# Varying a minibinder against an HTH cro/C1-type domain-containing protein

The target was an HTH cro/C1-type domain-containing protein.

Target sequence: MKNNAIGSNWKDVRAELFSKEEILESDMRVAIMSELIEARNEKGISQKKLEEMSGVSQPVIARMETGKTSPQLDTVLKVLASLGKTLAVVPLEHEQV

Starting minibinder: PSFLEMGERIGRELARDVRENGVSEASLDRLVQVDNLIARAYKEAGQAERISEKVDVRVLDAQ

All structures and outcomes here were computed predictions, and none was confirmed by experiment.

## The helical face and its neighboring loops

Round 1 tried p.Val23Gln + p.Asp35Glu. In a binder loop, Val23 rested against target Phe18, while Asp35, on the second helix, hydrogen-bonded to target Trp10 and Ser26 and formed a salt bridge with Arg14. Checked in silico, the pair looked like a downgrade and was dropped. Gln23 added hydrogen bonds to target Glu22 and the Leu17 backbone, but Glu35 lost the bond to Ser26. The longer acid may have fitted poorly, although neither change was tested alone.

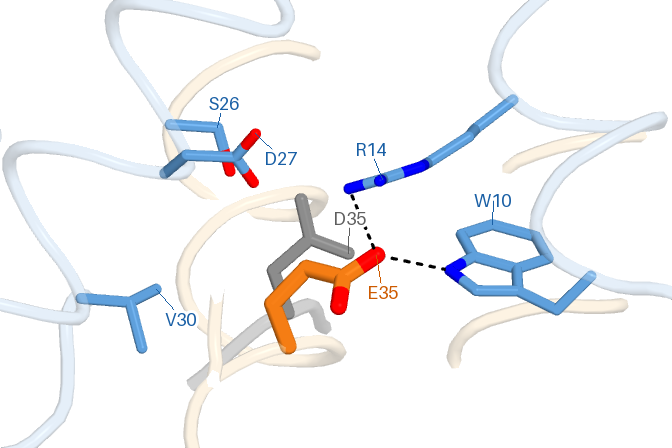
The p.Asp35Glu change, with the old side chain gray, the new one orange, and target Trp10, Arg14 and Ser26 blue. The close-ups each come from a single predicted structure, whose polar contacts are dashed; only those that persist from model to model count as bonds in the text.

Round 2 made p.Gln47Glu at a binder loop residue touching target Ile6. The change was expected to leave the complex about as stable, so the parent sequence stayed. Glu47 found no lasting partner, suggesting that the original contact contributed little here.

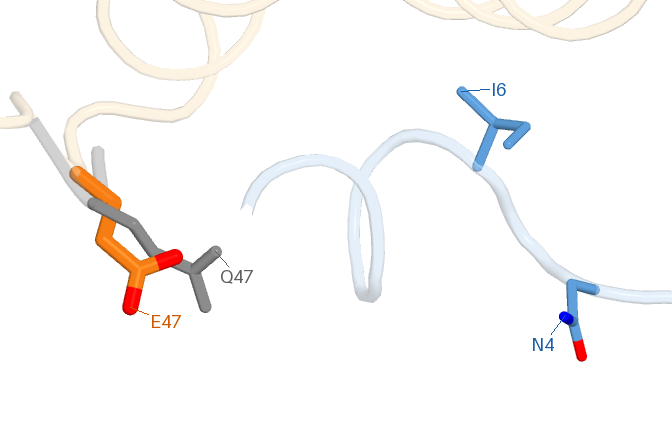
The p.Gln47Glu change beside target Asn4 and Ile6.

Round 3 combined p.Leu31His + p.Leu60Thr. Leu31, on the binder's second helix, lay among target Trp10, Arg14, Phe18 and Ser26, and Leu60, on its strand, shared a backbone hydrogen bond with target Thr86. In predicted binding, the advantage went to the parent sequence. His31 exchanged Arg14 for target Ile23, and Thr60 lost the backbone bond. A polar ring may have suited the aromatic surroundings less well, or the loosened strand may have been responsible.

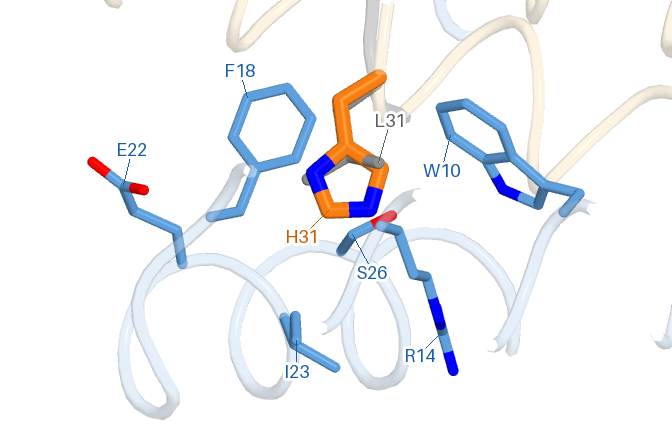
The p.Leu31His change among target Trp10, Arg14, Phe18, Ile23 and Ser26.

Round 4 turned to p.Val32Ser, where the binder's second helix leaned on target Ser26 and Arg29. It made no real difference to modelled binding and was not kept. The smaller serine only grazed those residues and target Val30, so close packing here was probably dispensable.

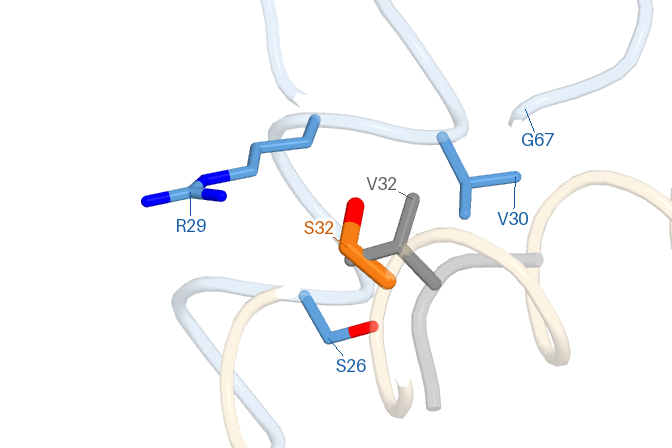
The p.Val32Ser change near target Ser26, Arg29 and Val30.

## The strand and the first helix

Round 5 made p.Leu60Ala, shortening the binder residue whose backbone paired with target Thr86. In this variant, predicted recognition of the target was intact, and the parent sequence stayed. Ala60 kept the hydrogen bond, which uses main-chain atoms and apparently needed no large side chain.

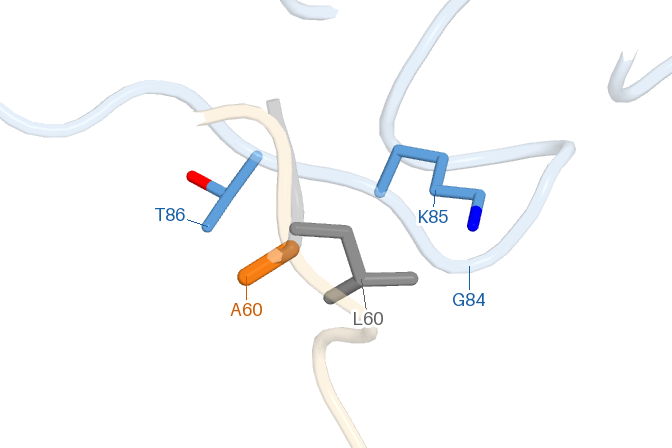
The p.Leu60Ala change beside target Gly84, Lys85 and Thr86.

Round 6 tested p.Val18Asn, where the binder's first helix met target Leu17. By computation it looked like a step down and was discarded. Asn18 only brushed target Leu17 and Phe18, and binder Leu4 and Val59 also lost contacts. A polar amide was probably a poor substitute for valine against this greasy patch.

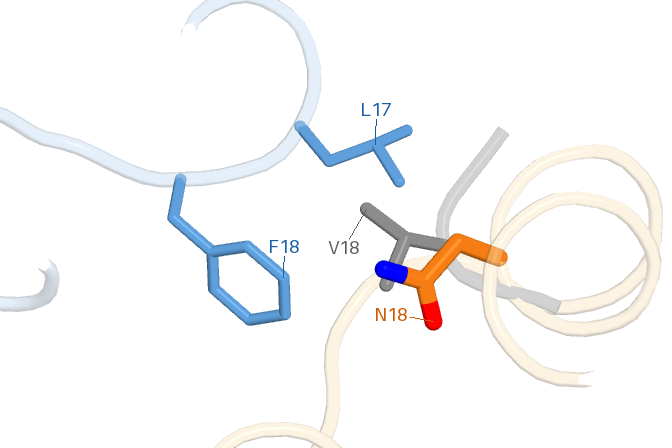
The p.Val18Asn change beside target Leu17 and Phe18.

Round 7 paired p.Asp56Asn + p.Leu60Val. Binder Asp56, just before the strand, bonded backbone to backbone with target Val90 and touched Leu92; Leu60 paired with target Thr86. The expected strength of the complex was essentially unchanged, and neither change was kept. All those contacts survived, and Val60 added packing against target Thr86 and Ala88. Backbone pairing again seemed to matter more than these side chains.

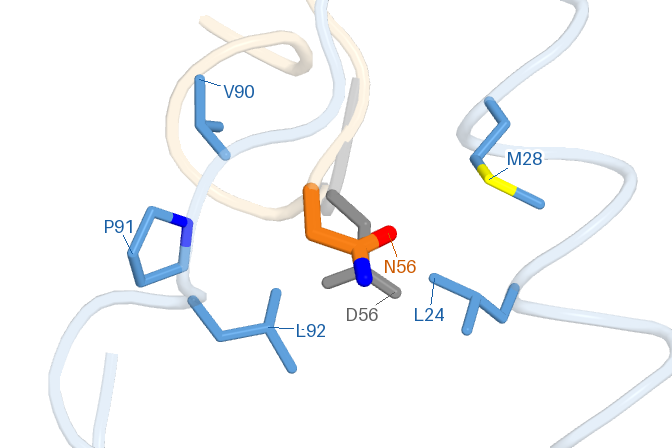
The p.Asp56Asn change near target Met28, Val90 and Leu92.

## The second helix and its surroundings

Round 8 introduced p.Asn36Leu + p.Lys43Tyr on the binder's second helix. Asn36 hydrogen-bonded to the target backbone at Glu65 and Thr66, and Lys43 formed a salt bridge with target Glu38. Against the parent sequence, the predicted advantage went to the variant, which replaced it. Leu36 nestled against target Val30, Met33 and Thr66, whereas Tyr43 scarcely reached target Asn41. Binder Arg40 took over the bond to Glu65, and Arg50 the bridge to Glu38. Added hydrophobic packing was a plausible cause, but the changes were never separated.

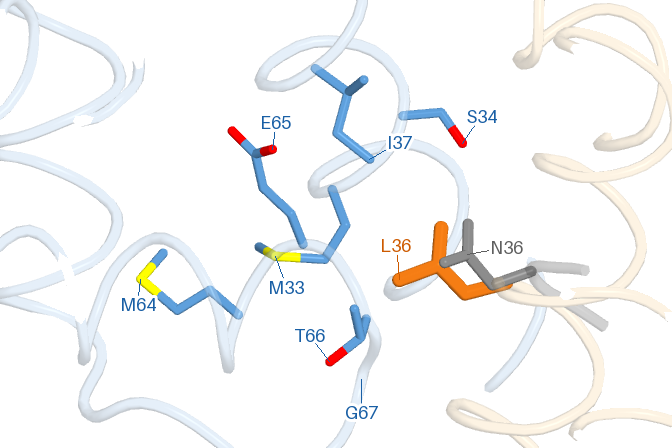
The p.Asn36Leu change among target Met33, Ile37, Glu65 and Thr66.

Round 9 concerned p.Leu31Ile + p.Arg58Gly. Binder Leu31 sat among target Trp10, Arg14, Phe18 and Ser26, while Arg58, on the strand, only skimmed target Glu93. The pair hurt predicted binding badly and was dropped. The binder shifted on the target, Ile31 retained only Phe18 and Ser26, and Gly58 made no stable contact. Isoleucine's branching near the backbone may have spoiled the fit, and glycine may have made the strand too flexible.

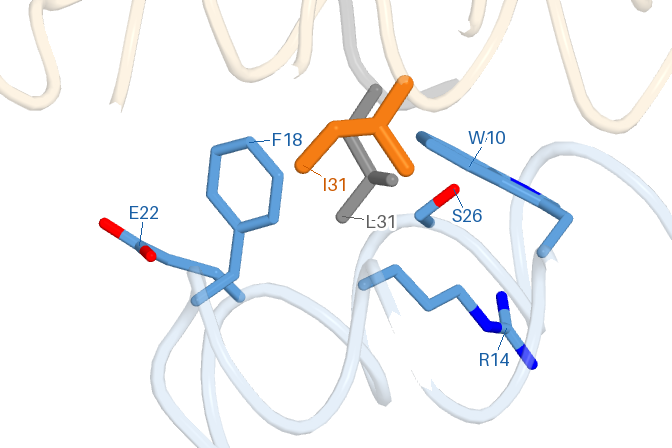
The p.Leu31Ile change among target Trp10, Arg14, Phe18 and Ser26.

Round 10 enlarged two binder residues with p.Ala15Met + p.Val55Tyr. Ala15, on the first helix, lay just within reach of target Val13 and Leu17, and loop residue Val55 touched target Asp27. Modelled recognition was poorer in this variant, so the parent sequence stayed. Met15 packed against both neighbors, and Tyr55 added target Val30. These gains did not explain the result.

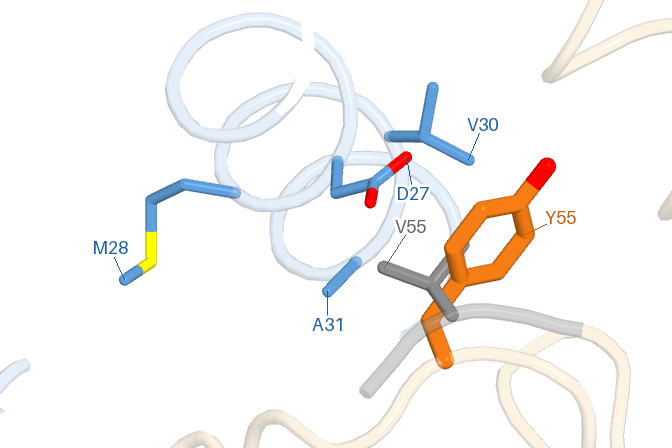
The p.Val55Tyr change near target Asp27, Met28 and Val30.

Round 11 made p.Ile38Met, where the binder's second helix pressed against target Trp10. Checked in silico, it looked like an upgrade and was carried forward. Met38 touched the same tryptophan, so no new partner accounted for the gain. Flexible, unbranched methionine may have fitted the ring better, or simply favored the helix.

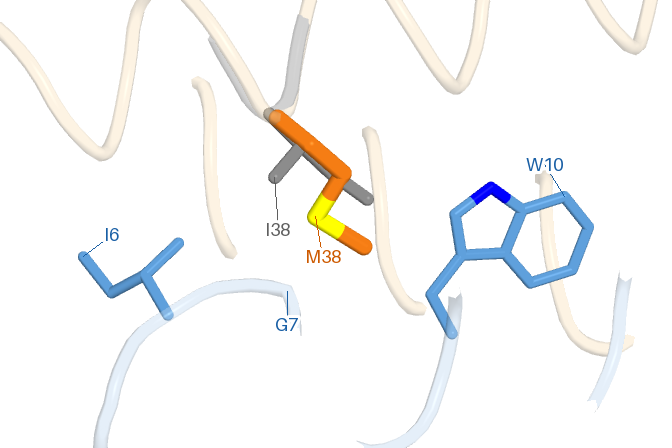
The p.Ile38Met change beside target Ile6, Gly7 and Trp10.

Round 12 tried p.Gly11Trp + p.Arg40Lys. Gly11, on the binder's first helix, hardly met target Trp10; Arg40, on the second, lay against target Ile37 and bonded to the Glu65 backbone. The pair was expected to weaken the complex and was set aside. Trp11 reached target Trp10 and Val13, while Lys40 kept the bond but lost Ile37. Either that lost packing or crowding by the new tryptophan could have been the cost.

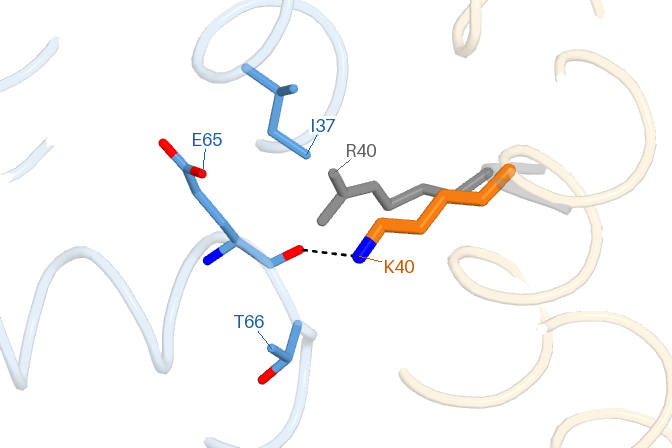
The p.Arg40Lys change near target Ile37, Glu65 and Thr66.

## Around the strand and along the helices

Round 13 combined p.Tyr42Arg + p.Asp56Pro. By now binder Tyr42, on the second helix, only grazed target Ile6, and Asp56 had no consistent partner. In computed binding the variant had the advantage, and it became the parent sequence. Arg42 packed against Ile6 and bonded to its backbone, despite the nearby positive charge of target Lys11. Pro56 touched target Met28 and Leu92 and restored the backbone bond to Val90, while binder Gln47 engaged target Asn4 and Ile6. Proline may have steadied the approach to the strand, although either change could have produced the gain.

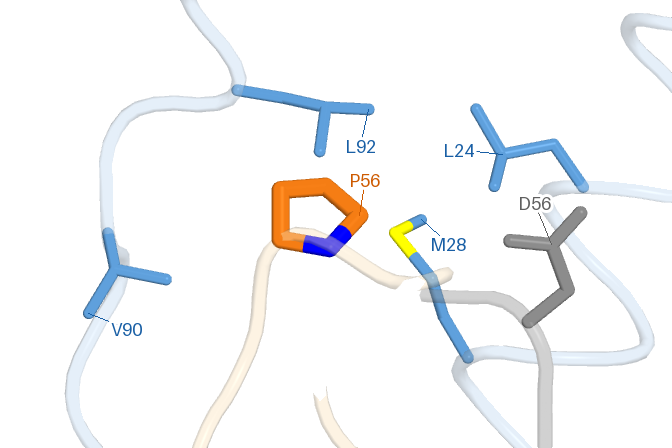
The p.Asp56Pro change near target Met28, Val90 and Leu92, with the old binder laid onto the new pose.

Round 14 brought p.Arg58Val + p.Ala62Leu. Binder Arg58 now paired with the backbone of target Ala88 and touched Val90; Ala62, beyond the strand, paired with target Gly84 and touched Lys85. Together the changes hurt predicted binding and were discarded. Both positions kept their contacts, and Leu62 added target Ala81 and Thr86, so nothing local explained the decline. Farther away, binder Glu49 lost its salt bridge to target Lys11, which may have contributed.

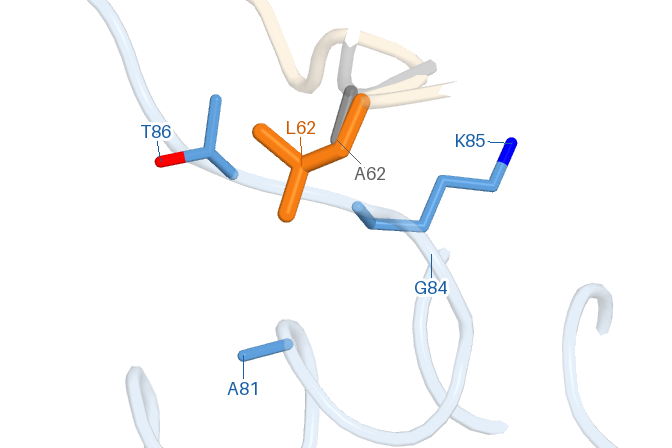
The p.Ala62Leu change beside target Ala81, Gly84, Lys85 and Thr86.

Round 15 tested p.Val34Arg + p.Val57Lys. Binder Val34, on the second helix, touched target Trp10, and Val57, on the strand, sat against target Met28 and Ile32. Predicted recognition was poorer in this variant, which was not kept. Arg34 still reached Trp10, but Lys57 held no steady contact, and binder Asp35 lost its bond to target Ser26. A charge at position 57 probably suited the hydrophobic surface poorly, though Arg34 may also have disturbed its neighbor.

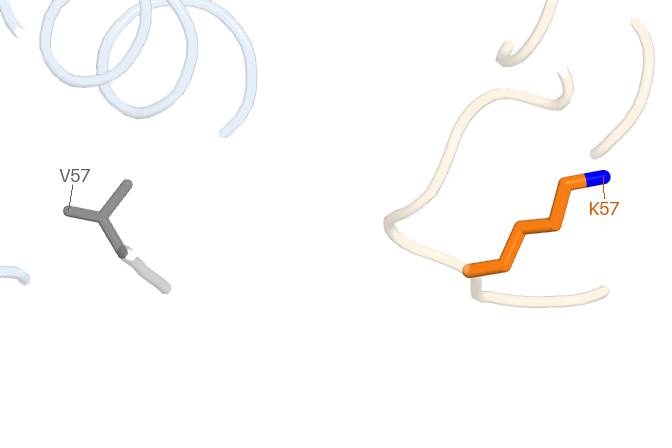
The p.Val57Lys change, with the old binder laid onto the new pose and no target residue close enough to draw.

Round 16 made p.Arg19Lys + p.Leu28His. Arg19, on the binder's first helix, formed a salt bridge with target Glu16, and Leu28, on the second, touched target Glu22 and Glu25. In silico the pair looked like a wash, and the parent sequence stayed. Lys19 exchanged the bridge for packing against target Leu17, while His28 lost Glu25 but hydrogen-bonded to Glu22. The gains and losses may have cancelled, or all been minor.

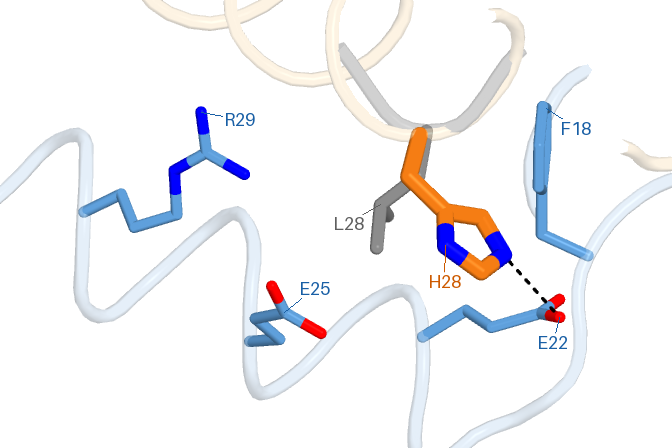
The p.Leu28His change near target Glu22 and Glu25.

## The whole interface

The best design came from round 13 and carried p.Asn36Leu + p.Ile38Met + p.Tyr42Arg + p.Lys43Tyr + p.Asp56Pro. Its predicted binding was far better than that of the start, and its interface was modelled with confidence.

Final sequence: PSFLEMGERIGRELARDVRENGVSEASLDRLVQVDLLMARARYEAGQAERISEKVPVRVLDAQ

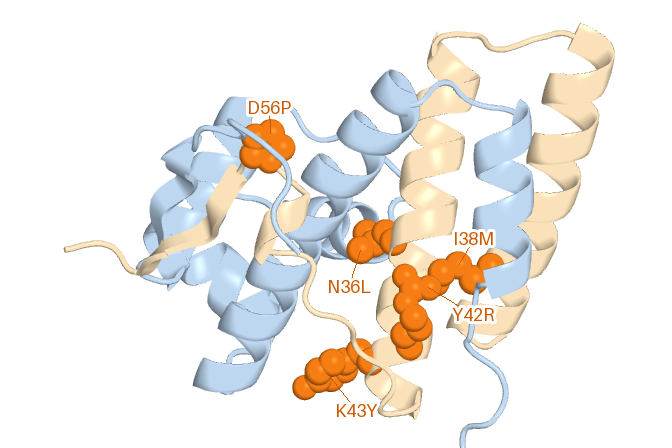
The final complex, with the target pale blue, the binder pale orange, and side chains that differ from the start as orange spheres.

The predictions favored hydrophobic cover for target Trp10, Leu17 and Phe18, including binder Val18, Leu31 and Met38, with Asp35 supplying polar bonds alongside. They also favored Leu36 against target Val30 and Met33, Arg42 at target Ile6, and Pro56 leading into the strand, although each arrived with a second change. The preferred strand and its flanking residues paired with the target backbone from Gly84 to Val90 and placed nonpolar Val57 against target Met28 and Ile32.

Binder positions 19, 28, 32 and 47 tolerated the changes tried, and position 60 accepted alanine or valine. The predictions disfavored polar asparagine at 18. With less certainty, because these changes came in pairs, they also disfavored replacing Leu31, lengthening Asp35, putting lysine at 57 or glycine at 58, and adding bulk at 11, 15, 55 or 62, even where that bulk touched more of the target.